# Fitting a minibinder around a loop phenylalanine

A phenylalanine on a loop marks this binding site on the MD-2-related lipid-recognition domain-containing protein from Pleocyemata. Our binder is a four-helix protein of 64 residues. The structures and binding effects that follow may be plausible, but all are computed, not measured.

Target sequence: MCGIVLMVVVMWWSSTSTAIRVDDKDGFVLCNVPQVAQIQEVEVKECNKWPCVAQAGRSGTYKITFTQQSDEVMFNIQSDIYAWVRLPFVHGGKRPVRVAIPGEKRKPLCRYATPACPVKPGVPTTITKSVTIPLQARMAQGNVLVEFIATDEQDQVVICFRAPVVVA

Starting binder: SKELLYKLYLKLAFDFSDEDLEEILEDPDETREEKYDKFYKKYNNGQLMKDFFEKAVKEYLKNQ

Predicted starting complex, target first:
């Protein structure tokens, strides 16, 4: 009786907001490293649940809201985006390999931030940015884990997460 | 050659280092020829990936 009711409530909660909420359901995970901010929300345009569907050669738009919890302002933040992919011609597709997303290495984020940098302690900051999905992503087998890393000017990890994507 | 195409594509499109390529090619689960053949099949069936490779080579040569 108790387990049935809990399952129904959990399913409704999870189904209504997985694309814009931070939790570890459906393969979204935080990286296992210290992070100086807490993620409040991750939203991908036209995605209501993980895994998101991405079209190779097209752009995707993301919004990430986080609240930094250090005791200093951050004047600069930058992103690196990687993908963990399985390729049939690498390790027989049995093990994922980490590849960098073209154009998404050490990308300054402050121009995409609301409110504008500097990022103040305790104040939610939203990054809104588009990313081009590389054409070679069509060679991936199964889900791709997209790894997003933001660092500040002191090379502290601000946020780091991995989210599942299916490439079409 | 299939070997050359495989190595260049991995380096230019996926940013693999020479060390990464060495590890991949020495994986005992598949022969080198099996790796090249799987890649060649994907490459020939994926015209868009071929166009990407050609653009990457042109950009690389432009910077010589």

Residues numbered up to 64 here are the binder's, and higher numbers are the target's. Initially, the binder's Tyr6, Leu10, Phe14, Lys38 and Phe39 surround that phenylalanine, Phe89. The binder also meets a target strand carrying Val97 and Val99, and a helix carrying Leu135, Gln136 and Met139. Each design is made from, and compared with, the best so far: the incumbent.

## 1. Positions 9 and 49

What happens with phenylalanine in place of Tyr9 and leucine in place of Met49?

Prediction: The pair is expected to help, and becomes the incumbent. Phe9, in helix 1, touches Met139 as tyrosine does. Leu49, in helix 4, keeps Met139 and adds Leu135, although Leu48 loses its grip there. Either replacement could supply the gain.

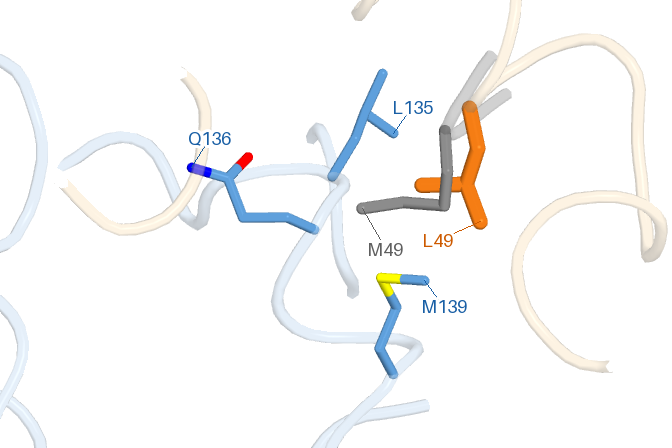
Leucine (orange) in place of Met49 (gray), with the target's Leu135, Gln136 and Met139 in blue. Dashes in these pictures mark polar contacts in a single prediction; the discussion ignores those that don't recur across predictions.

## 2. Positions 24 and 38

How about valine in place of Ile24 and glycine in place of Lys38?

Prediction: Binding is predicted to weaken greatly. Val24 still meets Val90, but glycine gives up the lysine's contacts with Pro88 and Phe89, and its flexibility may also loosen helix 3.

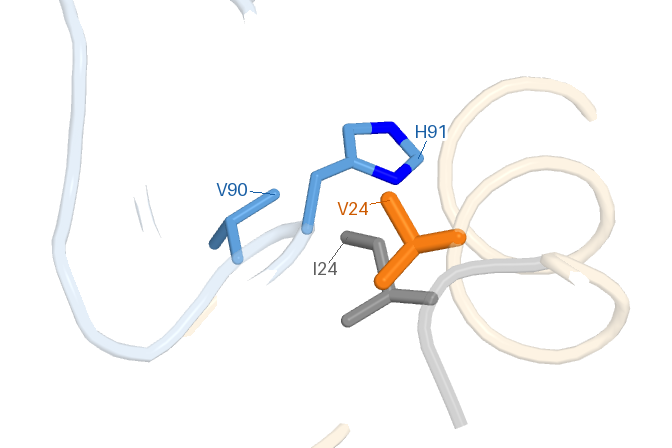
Valine in place of Ile24, beside Val90 and His91.

## 3. Positions 14 and 49

What follows from methionine in place of Phe14 and valine in place of Leu49?

Prediction: This is computed to be highly unfavorable, and the binder cannot be placed reliably. In the incumbent, Phe14 spans Leu87, Phe89, Val99, Gln136 and Met139. Flexible methionine may fill that space poorly, while valine is shorter than leucine and less suited to a helix.

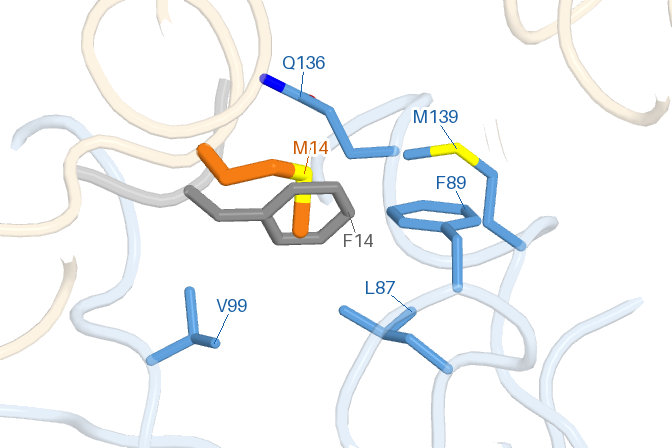
Methionine in place of Phe14, among Leu87, Phe89, Val99, Gln136 and Met139.

## 4. Positions 9 and 14

What do added hydroxyls do, with tyrosine in place of both Phe9 and Phe14?

Prediction: They are expected to hurt badly, leaving no trustworthy model of the complex. The starting binder accommodates Tyr9, so suspicion falls on Tyr14, which would push a polar group into largely nonpolar surroundings.

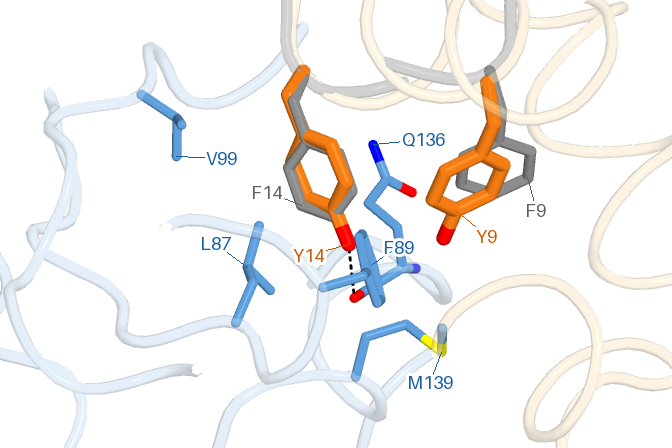
Tyrosines in place of Phe9 and Phe14, with Leu87, Phe89, Val99, Gln136 and Met139.

## 5. Positions 13 and 48

Where does tyrosine in place of Ala13, with valine in place of Leu48, take us?

Prediction: The design is predicted to be deleterious. Tyr13 keeps alanine's backbone hydrogen bond and contact with Gln136, finding no new partner for its bulk. Val48 loses a faint contact with Leu135, and Phe39 parts from Met139.

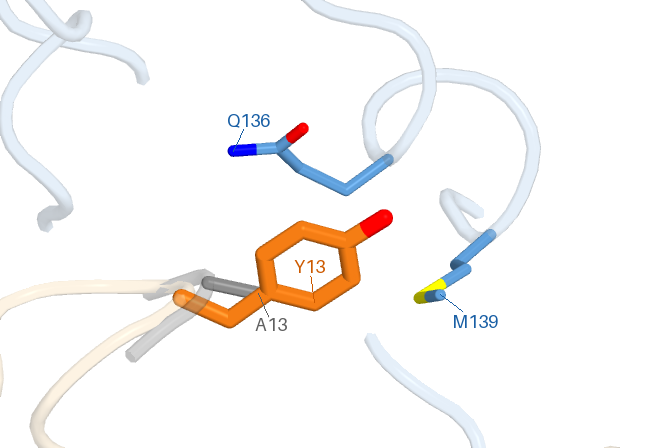
Tyrosine in place of Ala13, near Gln136 and Met139.

## 6. Positions 23 and 43

What would you expect from tryptophan in place of Glu23 and arginine in place of Tyr43?

Prediction: Together they are predicted to weaken binding sharply, and the binder's placement becomes uncertain. Tryptophan cannot keep Glu23's salt bridge with Arg95, and arginine brings charge where Tyr43 grazes Met139. Either could be responsible.

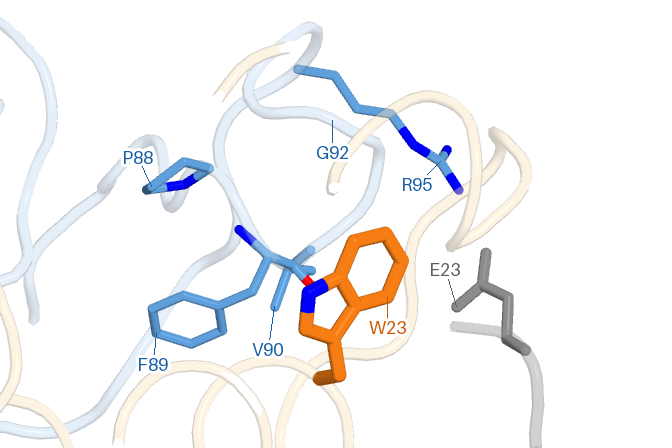
Tryptophan in place of Glu23, overlaid on the incumbent's pose near Pro88, Phe89, Val90, Gly92 and Arg95.

## 7. Positions 15, 35 and 42

And glycine in place of Asp15, with methionine in place of both Lys35 and Lys42?

Prediction: The combination is predicted to be roughly neutral. Asp15's salt bridge with Lys105 disappears, position 35 remains marginal, and Met42 keeps Pro88 and Phe89 but loses Met139. New contacts from Phe9 and Ile24 may compensate. The incumbent stays.

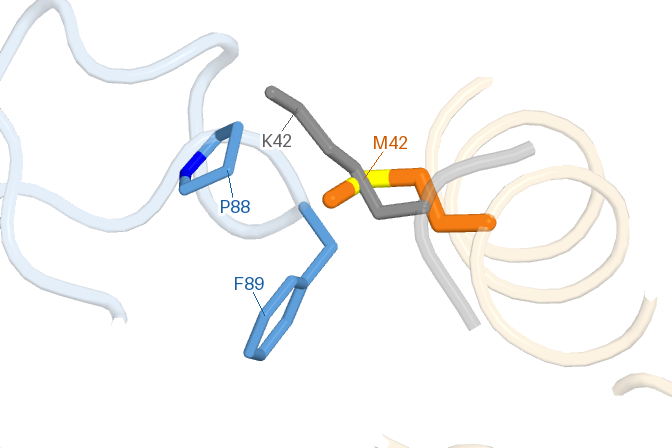
Methionine in place of Lys42 beside Pro88 and Phe89, with the old binder overlaid on the new pose.

## 8. Positions 13, 42 and 52

What comes of valine in place of Ala13, leucine in place of Lys42 and serine in place of Phe52?

Prediction: These are predicted to strengthen binding greatly, and all are carried forward. Val13 preserves the Gln136 contacts, Leu42 narrows its reach to Phe89, and Ser52 only brushes Gln136, which the larger ring rests against. Meanwhile Phe9 gains Phe89, and Leu48 gains Arg138 and Met139. Perhaps a smaller residue at 52 lets helix 4 settle better.

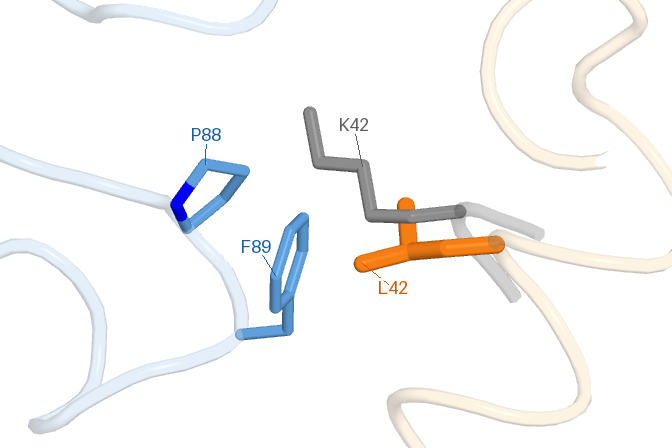
Leucine in place of Lys42 beside Pro88 and Phe89, with the old binder overlaid on the new pose.

## 9. Positions 11, 13 and 52

What about glutamate in place of Lys11, alanine in place of Val13 and phenylalanine in place of Ser52?

Prediction: The set is computed to be strongly unfavorable. Phe52 regains Gln136, but the contacts just acquired by Phe9 and Leu48 vanish. Position 11 has no lasting target contact either way, which suggests that Val13, Ser52 or both matter, though the charge reversal could contribute.

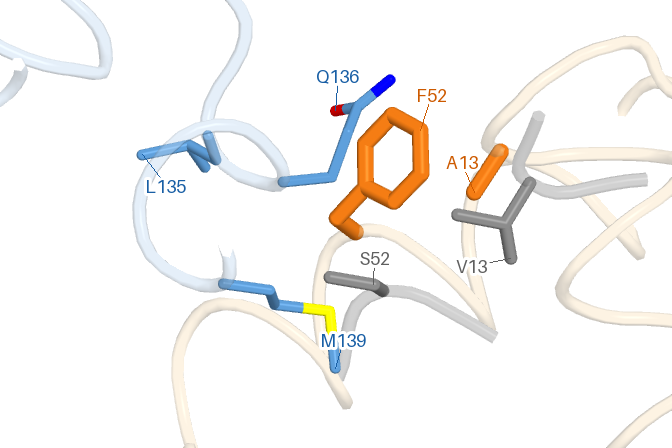
Alanine in place of Val13 and phenylalanine in place of Ser52, with Leu135, Gln136 and Met139.

## 10. Positions 42 and 49

How does methionine fare in place of both Leu42 and Leu49?

Prediction: It is expected to hurt considerably. Yet Met42 adds Pro88, and Met49 adds Leu135 and Gln136. Leu48 does lose Arg138, but the contacts alone do not explain so large a drop.

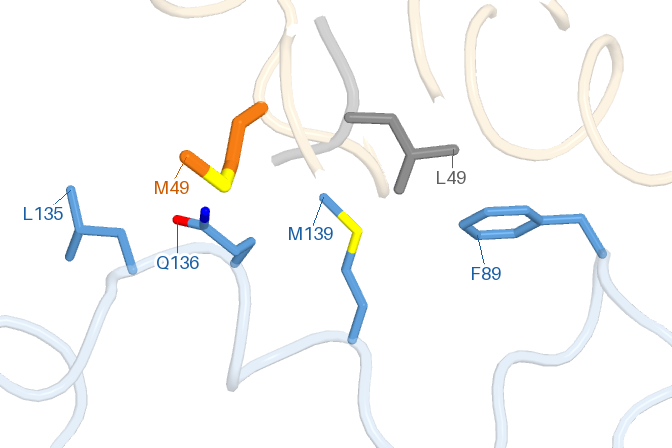
Methionine in place of Leu49, with Phe89, Leu135, Gln136 and Met139.

## 11. Positions 9 and 42

What if we have methionine in place of Phe9 and serine in place of Leu42?

Prediction: Much weaker binding is predicted. Met9 holds neither Phe89 nor Met139, which the aromatic ring bridges. Ser42 still touches Phe89, but a small polar side chain probably covers it less well.

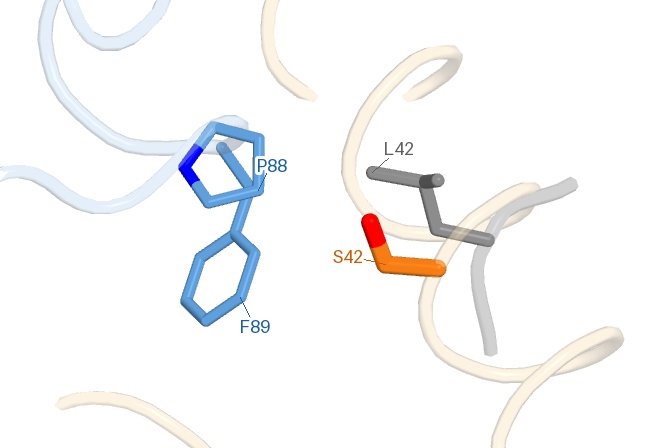
Serine in place of Leu42, beside Pro88 and Phe89.

## 12. Positions 15, 42 and 49

What results from tyrosine in place of Asp15, serine in place of Leu42 and proline in place of Leu49?

Prediction: This is predicted to be severely deleterious. Tyr15 trades the Lys105 salt bridge for contact with Pro102, while Ser42 stays on Phe89. Pro49 loses Met139 and, lacking a backbone amide hydrogen, may distort helix 4.

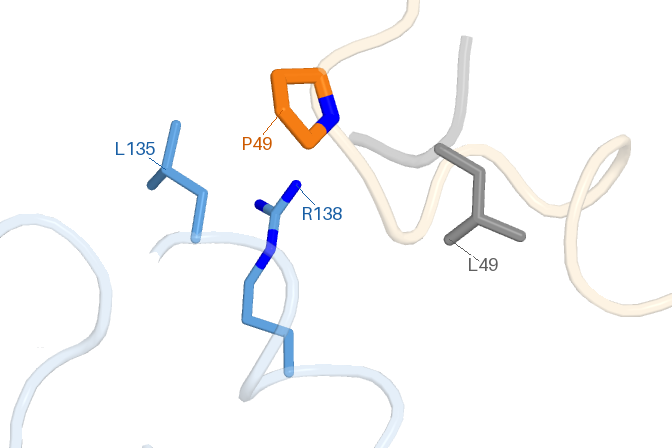
Proline in place of Leu49 near Leu135 and Arg138, with the old binder overlaid on the new pose.

## 13. Positions 9, 23 and 48

How would you judge leucine in place of Phe9, arginine in place of Glu23 and phenylalanine in place of Leu48?

Prediction: The result is computed to be very unfavorable. Phe48 keeps leucine's partners, but Leu9, like Met9, loses Phe89 and Met139. Arg23 gives up light contacts with His91 and Arg95, possibly through charge repulsion.

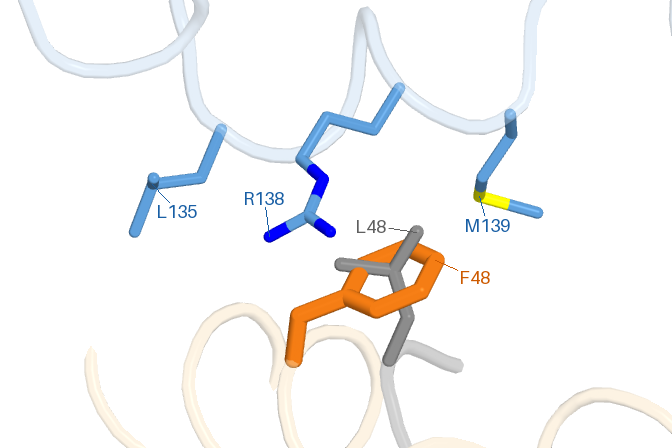
Phenylalanine in place of Leu48, with Leu135, Arg138 and Met139.

## 14. Positions 6, 14 and 48

What of isoleucine in place of Tyr6, leucine in place of Phe14 and tryptophan in place of Leu48?

Prediction: They are predicted to weaken binding markedly. Ile6 touches Phe89 but loses the hydrogen bond to its backbone, and Leu14 retains only Val99. Val13's hydrogen bond also goes. Trp48 adds Gln136, apparently too little to compensate.

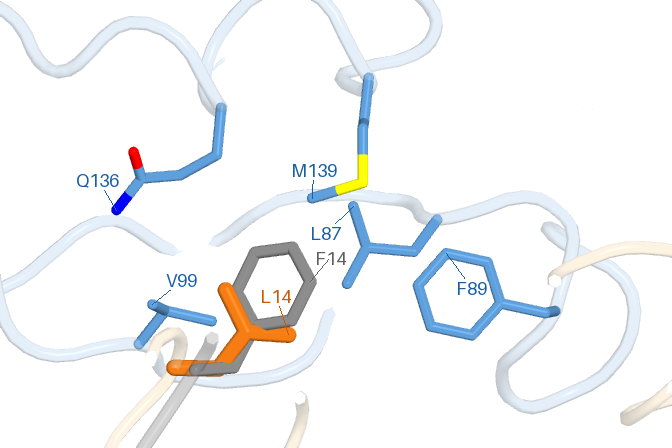
Leucine in place of Phe14, with Leu87, Phe89, Val99, Gln136 and Met139.

## 15. Positions 10 and 49

What is the effect of glutamine in place of Leu10 and histidine in place of Leu49?

Prediction: The pair is expected to hurt greatly, and no dependable binding geometry emerges. The incumbent's leucines lie against Phe89 and Met139 respectively, greasy partners that probably suit polar side chains poorly.

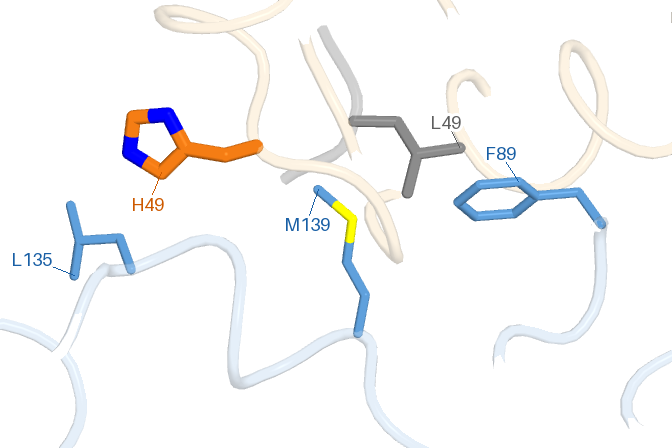
Histidine in place of Leu49, overlaid on the incumbent's pose near Phe89, Leu135 and Met139.

## 16. Positions 16 and 49

What happens with leucine in place of Phe16 and methionine in place of Leu49?

Prediction: This design is computed to be favorable, and becomes the incumbent. Leu16, in a loop, keeps Val97 and releases Val99. Met49 keeps Met139 and adds Phe89, against which Tyr6 also settles again. Neither replacement is tested alone, but Met49's presence here suggests that design 10 suffers from Met42 or from the pairing.

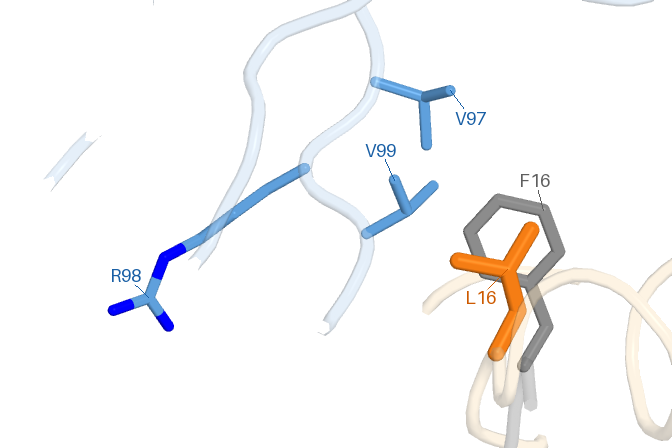
Leucine in place of Phe16, beside Val97, Arg98 and Val99.

## What the target wants

Design 16 is the best overall, predicted to bind far better than the start. It carries Phe9, Val13, Leu16, Leu42 and Ser52, with position 49 back at methionine.

Final binder: SKELLYKLFLKLVFDLSDEDLEEILEDPDETREEKYDKFYKLYNNGQLMKDSFEKAVKEYLKNQ

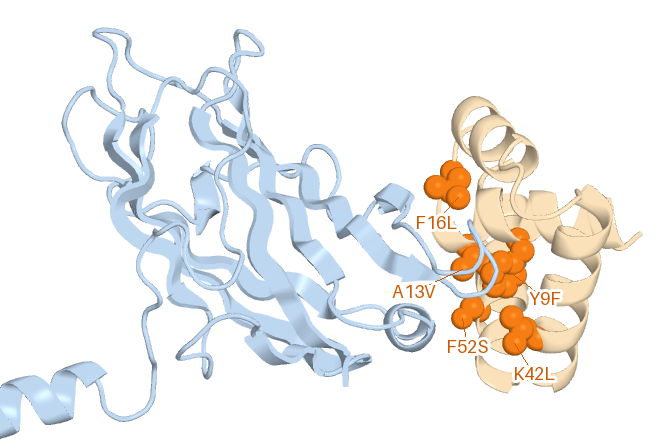
The final complex, with the target pale blue, the binder pale orange and side chains that differ from the start as orange spheres.

The predictions favor nonpolar cover for the target's Phe89 and Met139: phenylalanines at binder positions 9 and 14, leucines at 10, 42 and 48, and methionine or leucine at 49. They also favor valine at 13 together with a small serine at 52. Around this core, the best design keeps Tyr6's hydrogen bond to the Phe89 backbone, Lys38 against the same loop and Leu16 on Val97. Acidic residues face Lys94, Arg95 and Lys105, although the Lys105 salt bridge appears dispensable.

The predictions disfavor losing the ring at 9 or 14, adding a hydroxyl at 14, placing polar residues at 10, 42 or 49, removing the acid at 23, and putting glycine or proline into the contacting helices. Because every design combines replacements, each preference for a single position remains an inference.